# Mutational analysis of a minibinder against pancreas/duodenum homeobox protein 1

The target was a bacterial protein annotated as pancreas/duodenum homeobox protein 1.

Target sequence: MDRYGDIFTAEKLESLFPAERTDDFFEALFGDAEEGSYDIALGYTGGDGKSLGFEIRLSQRPGKCLACNLTYGLPQVFSRHPIINVQGIADAVASAVGGGSARWKLRATEEVSSTLHIIPLCIEVE

Starting binder sequence: SMLERLIEILEDTRDYLNALIEQGDDSPMHKNIKLKIVNNAIKFARKVSEKLYQQFFEIKKEIQ

Modelled complex:
Amino acid sequence: MDRYGDIFTAEKLESLFPAERTDDFFEALFGDAEEGSYDIALGYTGGDGKSLGFEIRLSQRPGKCLACNLTYGLPQVFSRHPIINVQGIADAVASAVGGGSARWKLRATEEVSSTLHIIPLCIEVE
Amino acid sequence: SMLERLIEILEDTRDYLNALIEQGDDSPMHKNIKLKIVNNAIKFARKVSEKLYQQFFEIKKEIQ
């Protein structure tokens, strides 16, 4: 286990991106959180030195169709979205590992399966 | 402020809709999703920004 695995536990990841932000995002987008087809959650994929890998997971909700959604546009949207707040996530990650600042980048959406899409989040901590 | 935050959300929504339209997926399901998004955005934009309201109205015409 890398040295960051003990920091970025499921509990820590939930604190960085609380599940309630998913409903807030869909409420803002559709006017109704129940219209959302997926849950949004943060995952940790590993770290090496000052480079930390995360992913934003888009998991199909029961009875919905994730594959029918338009997820390829989300990296650009999430980059500046005040509810998703990627900058806030990156700042908290840098703080958690004792760093001062972070640079970050979202990469293109990957369709892992019909029920799971991911958006990689790369964070470089100073 | 609450007003600034709502405007940022609406601007983000506009950029999302434009990206979805550029992808060119015109299936009935994807068209319905885009219409739900734009109709909700129009409702809120009318309250806070004539500029955003007009932009969303034009996007709606493009979707239809």
């Amino acid at each position: 286990m890398d040295r960051y695995g003990d920091i970025f536990t499921a509990e820590k990841l939930e604190s960085l991106f609380p599940a309630e932000r998913t409903d807030d995002f869909f409420e803002a987008l559709f006017g109704d959180a129940e219209e959302g087809s997926y849950d949004i959650a943060l995952g940790y994929t590993g770290g090496d030195g000052k480079s930390l890998g995360f992913e934003i997971r888009l998991s199909q909700r029961p009875g919905k169709c994730l594959a029918c959604n338009l997820t390829y546009g989300l990296p650009q949207v999430f980059s500046r979205h005040p509810i998703i707040n990627v900058q806030g996530i990156a700042d908290a990650v840098a703080s958690a590992v004792g760093g001062g600042s972070a640079r970050w980048k979202l990469r293109a959406t990957e369709e892992v399966s019909s029920t799971l899409h991911i958006i990689p989040l790369c964070i470089e901590v100073e | 402020s609450m007003l600034e935050r709502l405007i940022e959300i609406l601007e983000d929504t506009r950029d999302y809709l434009n990206a979805l339209i550029e992808q060119g997926d015109d299936s009935p399901m994807h068209k319905n999703i885009k219409l739900k998004i734009v109709n909700n955005a129009i409702k809120f934009a009318r309250k806070v920004s004539e500029k955003l309201y007009q932009q969303f109205f034009e996007i709606k015409k493009e979707i239809q």

All structures and binding effects described here were predicted by computation, and none was measured experimentally.

## The Leu70 and Phe30 region of the target

The first variant changed Gln23 to Tyr in the binder's first helix and left predicted affinity about the same. Glutamine had only grazed the target's Leu70 and Tyr72, and tyrosine grazed Leu70 alone, while binder Ile33 lost its packing against target Phe30. The starting design remained the parent sequence.

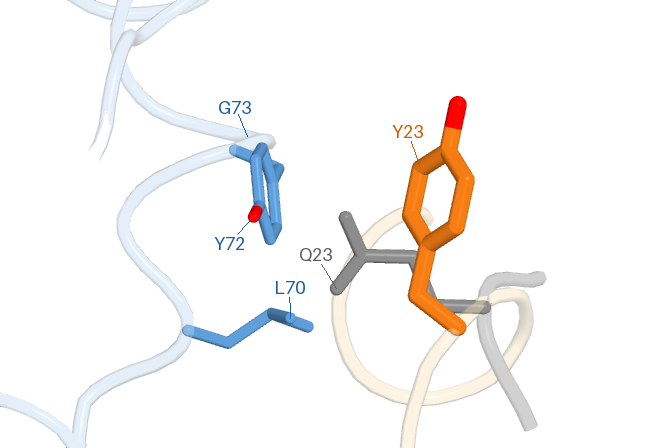
Gln23 to Tyr, with the old side chain in gray, the new one in orange, and target Leu70, Tyr72 and Gly73 in blue. Here and below, any dashes link polar atoms that lie close in one sampled model; the text goes by what most predictions agree on, which may be fewer bonds.

Mutating His30 to Gln and Asn40 to Leu, both in the second helix, produced a large predicted loss. His30 had hydrogen-bonded to the backbone of target Cys68 and rested against Leu70, while Asn40 had bonded to the backbone of target Ala28 and rested against Phe30. The variant could not be placed reliably on the target. Disrupted hydrogen bonding was a plausible cause, although neither mutation could be singled out.

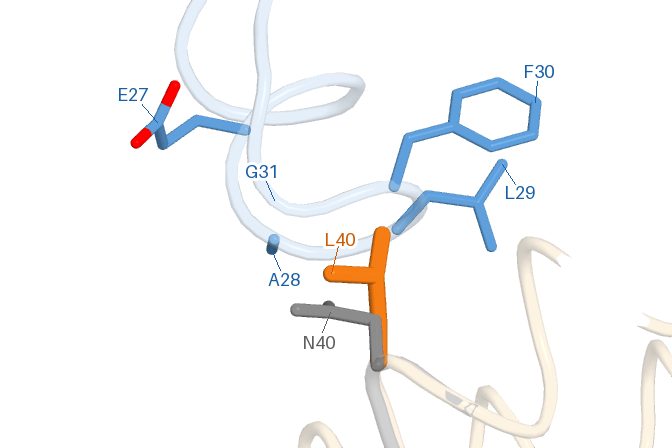
Asn40 to Leu, with the variant laid onto the parent's pose beside target Ala28, Leu29 and Phe30.

With Tyr16 to Gln in the first helix and Ile33 to Val in the second, predicted affinity decreased sharply. Tyr16 had lain against the target's Leu29, Gly73, Leu74 and Val77 and hydrogen-bonded to the Leu70 backbone, and Ile33 had met target Phe30. No dependable binding arrangement emerged, perhaps because both replacements offered less nonpolar surface to these hydrophobic residues.

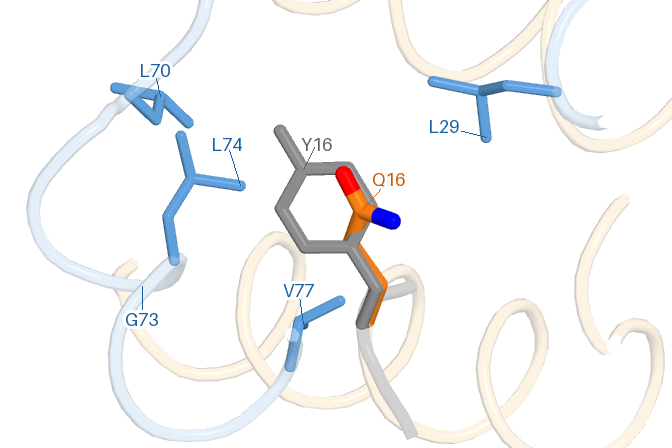
Tyr16 to Gln among target Leu29, Leu70, Gly73, Leu74 and Val77.

Ile37 to Asn, in the second helix, had a strongly negative predicted effect. Isoleucine had packed against target Leu29 and Phe30, whereas the variant's position on the target was uncertain. Asparagine is of broadly similar size, but its amide is costly to bury without hydrogen-bond partners, which suggested that this site needed a nonpolar side chain.

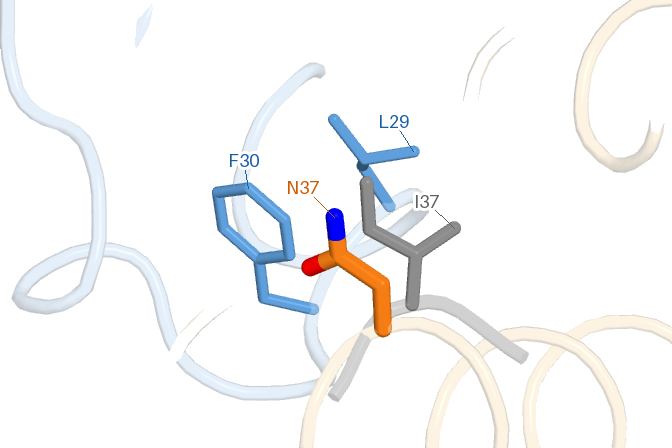
Ile37 to Asn beside target Leu29 and Phe30.

At the same position, Ile37 to Ser was also expected to hurt binding severely. Again, no convincing complex was obtained. Small, polar serine probably could not cover target Leu29 and Phe30 as isoleucine had.

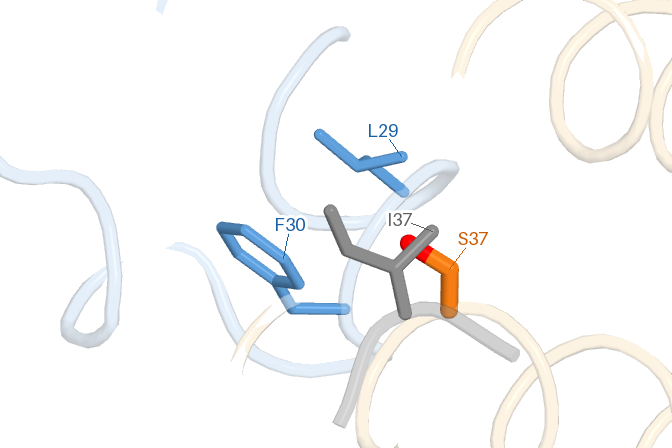
Ile37 to Ser, shown with target Leu29 and Phe30.

Changing Asn40 to Arg decreased predicted affinity. The short asparagine amide had reached the backbone of target Ala28 while lying against Phe30, but the arginine variant had no well-defined binding mode. Although arginine can also donate hydrogen bonds, its length and charge may have suited this close approach poorly.

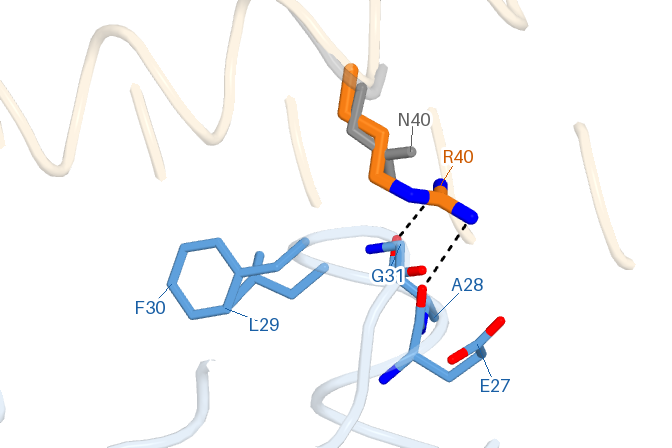
Asn40 to Arg alongside the target segment from Glu27 to Gly31.

The predicted effect of Gln23 to Leu was neutral. Glutamine's faint contacts with target Leu70 and Tyr72 disappeared, and leucine made no consistent contact of its own. Together with the tyrosine variant, this suggested a peripheral position. The parent sequence was still the starting design.

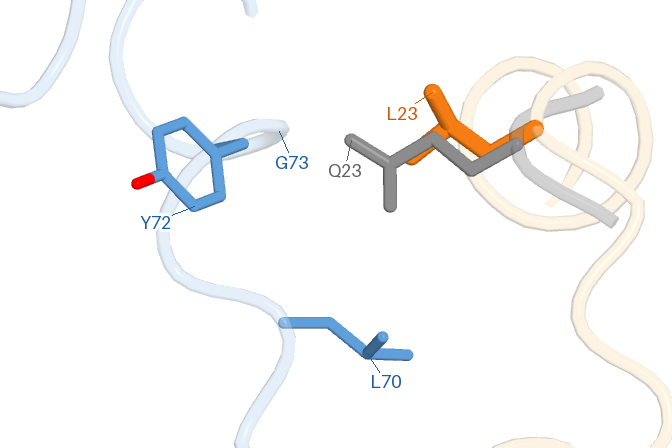
Gln23 to Leu near target Leu70, Tyr72 and Gly73.

Mutating Ala19 to Trp, one turn earlier in the first helix, produced a large predicted gain. Alanine had made no lasting contact with the target, whereas tryptophan lay across its Leu70, Tyr72 and Gly73. Binder Ile9 also gained packing against target His81. The broad indole ring probably covered surface that a methyl group could not reach, with glycine's lack of a side chain allowing a close approach. This variant became the parent sequence.

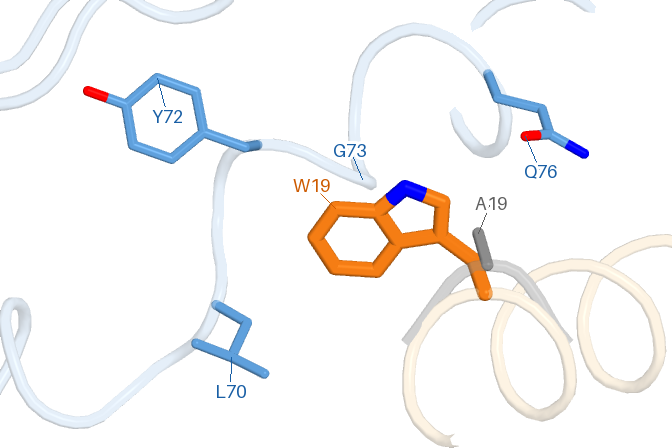
Ala19 to Trp with target Leu70, Tyr72, Gly73 and Gln76.

## Target Arg80 and the adjoining loop

With Asp12 to Met in the first helix, predicted affinity increased. In the parent sequence, aspartate had touched target Val77 and His81 and formed a salt bridge with Arg80. Methionine gave up the salt bridge but packed against all of these residues. A flexible nonpolar chain apparently suited the valine, the histidine ring and the hydrocarbon part of arginine better than a charge did. Met12 was carried forward with Trp19.

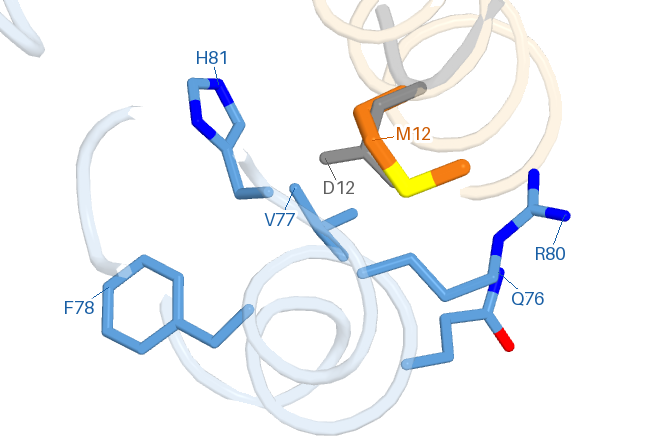
Asp12 to Met beside target Val77, Arg80 and His81.

The modelled interface deteriorated greatly on changing Ile9 to Trp in the same helix. Isoleucine had fitted against His81, Pro82 and Ile83 of the target loop, but tryptophan contacted target Ala28 instead. Binder Arg5 and Glu8 lost their packing against target Pro82, and binder Asn40 lost a hydrogen bond to the backbone of target Leu29. The ring seemed too bulky for this site, and Ile9 was retained.

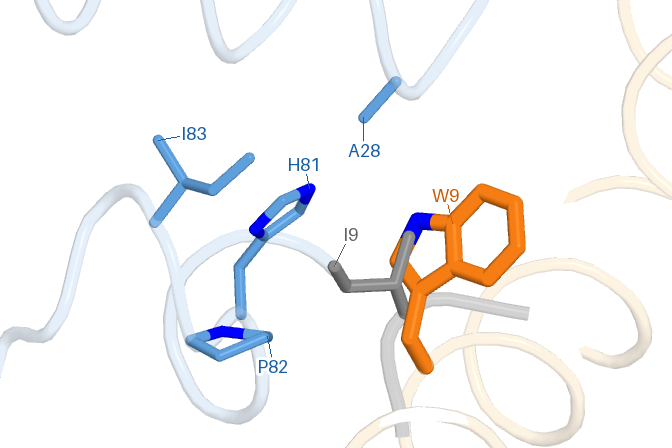
Ile9 to Trp with target Ala28, His81, Pro82 and Ile83.

Combining Asp15 to Pro in the first helix with Ile37 to Met in the second had a negative predicted effect. Aspartate had brushed target Gln76 and Arg80, and proline brushed only Gln76. Methionine preserved the packing against target Leu29 and Phe30, while binder Ile9 gained contact with target Ala28. These small shifts did not explain the result. Proline may have strained the helix, or methionine may have fitted less well, and neither was kept.

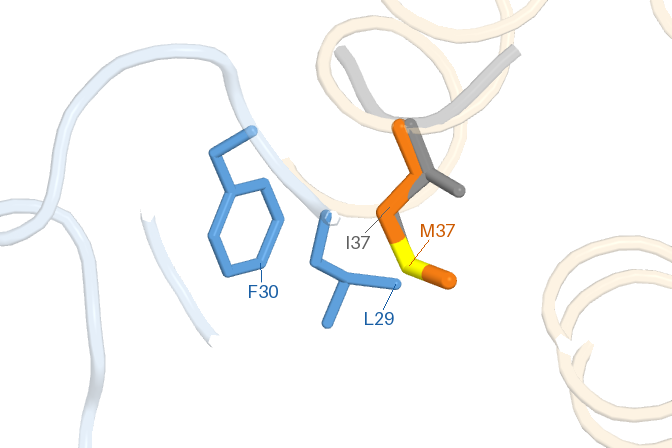
Ile37 to Met next to target Leu29 and Phe30.

Combining Glu8 to Thr in the first helix with Phe44 to Leu in the second was expected to help binding. Threonine packed against target Pro82 as glutamate had, and leucine lightly touched target Ala28, whereas phenylalanine had made no persistent contact. Binder Ile33 lost its packing against target Leu70. The contacts offered no clear explanation, and neither mutation could be credited alone. Both entered the parent sequence.

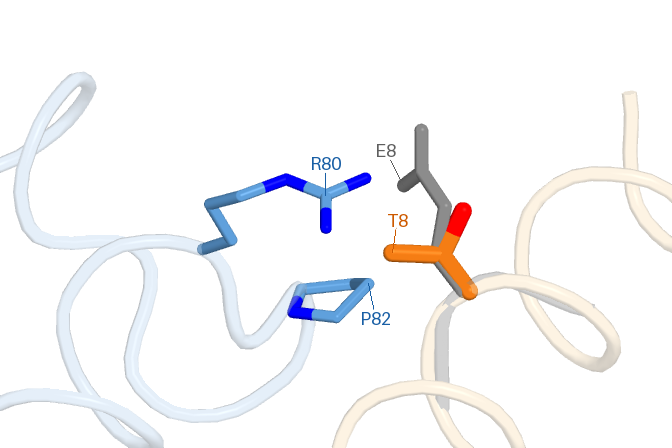
Glu8 to Thr near target Arg80 and Pro82.

## The target face spanning Ala28, Leu29 and Val77

Changing the binder's new Leu44 to Ile made no appreciable difference to predicted affinity. Both isomers merely skimmed target Ala28, so their branching probably mattered little at this edge of the interface. Leu44 stayed in place.

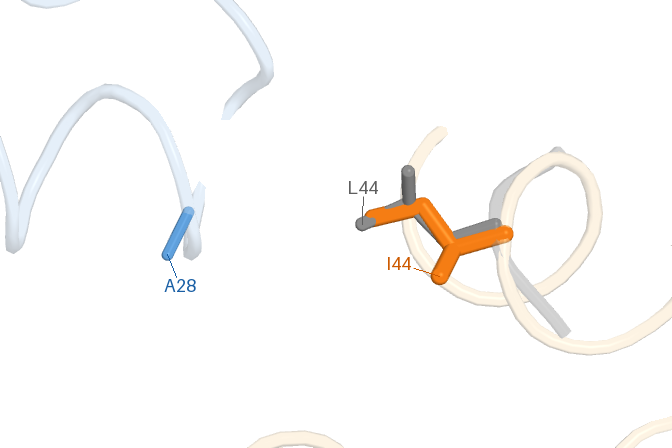
Leu44 to Ile, shown with target Ala28.

Thr13 to Val together with Leu20 to Phe, both in the first helix, gave a predicted loss. Valine turned a marginal contact with target Leu29 into packing, and phenylalanine did the same at target Leu70. The contacts therefore did not account for the outcome, and closer packing was no guarantee of a better design. The parent sequence was unchanged.

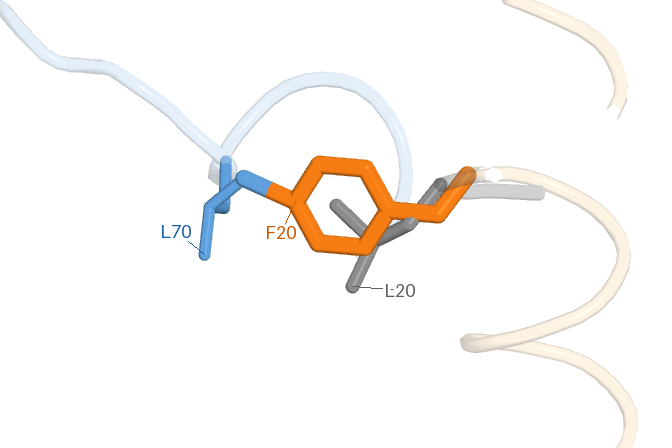
Leu20 to Phe beside target Leu70.

Predicted affinity held roughly steady with Tyr16 to Phe. Phenylalanine retained the packing against target Leu29, Leu74 and Val77 and added Gly73. The tyrosine's original hydrogen bond to target Leu70 was already absent in this parent sequence, consistent with the ring mattering more than the hydroxyl. Tyr16 was kept.

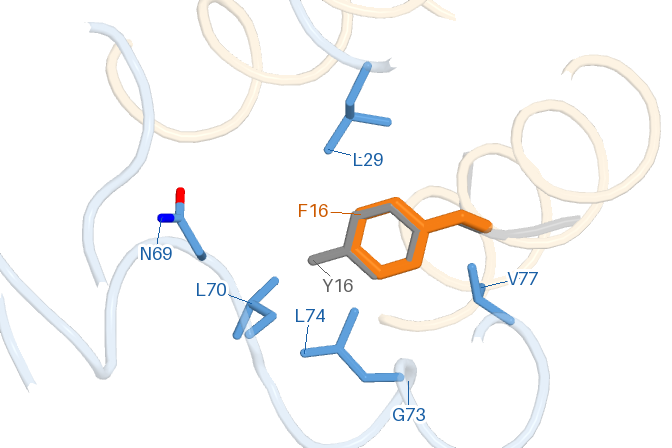
Tyr16 to Phe among target Leu29, Gly73, Leu74 and Val77.

When Met12 to Val was paired with Tyr16 to Arg, the modelled interface deteriorated. Valine still met target Val77 and Arg80 but no longer His81. Arginine hydrogen-bonded to the backbone of target Leu70 and kept the Leu74 and Val77 contacts, but lost Leu29. The salt bridge to target Arg80 passed from binder Glu11 to Asp15, and binder Lys36 stopped packing against target Glu35. Reduced packing and a charge among hydrophobic residues were both plausible causes, and neither mutation was adopted.

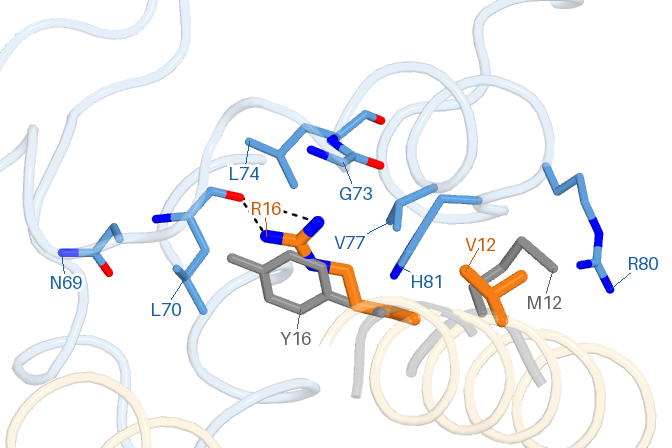
Tyr16 to Arg and Met12 to Val with target Leu70, Leu74, Val77, Arg80 and His81.

## The interface as a whole

The best design carried Glu8 to Thr, Asp12 to Met, Ala19 to Trp and Phe44 to Leu. Its interface was modelled with confidence, and its predicted gain over the starting design was large.

Final binder sequence: SMLERLITILEMTRDYLNWLIEQGDDSPMHKNIKLKIVNNAIKLARKVSEKLYQQFFEIKKEIQ

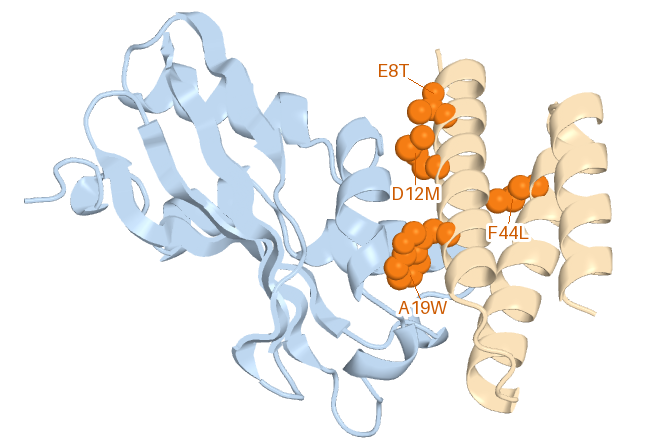
The final complex, with the target in pale blue, the binder in pale orange and side chains that differ from the start as orange spheres.

Along the binder's first helix, the predictions favored a hydrophobic face with each side chain sized to its site. This meant isoleucine at position 9 against the target loop from His81 to Ile83, and methionine at 12 against target Val77, Arg80 and His81. It also meant tyrosine or phenylalanine at 16 against target Leu29, Leu74 and Val77, and tryptophan at 19 over target Leu70, Tyr72 and Gly73. Thr8 and Leu44 were favored as a pair, while position 23 tolerated both substitutions tried.

On the second helix, the predictions favored keeping nonpolar Ile33 and Ile37 against target Phe30, flanked by His30 and Asn40 as hydrogen-bond partners for the target backbone, although His30 and Ile33 were never mutated alone. Salt bridges from binder Glu11 to target Arg80 and from binder Lys36 to target Glu35 accompanied this packing. The predictions disfavored small polar residues at 37, arginine at 40 and tryptophan at 9. On the weaker evidence of paired mutations, they also argued against proline within the first helix and against giving up the aromatic ring at 16.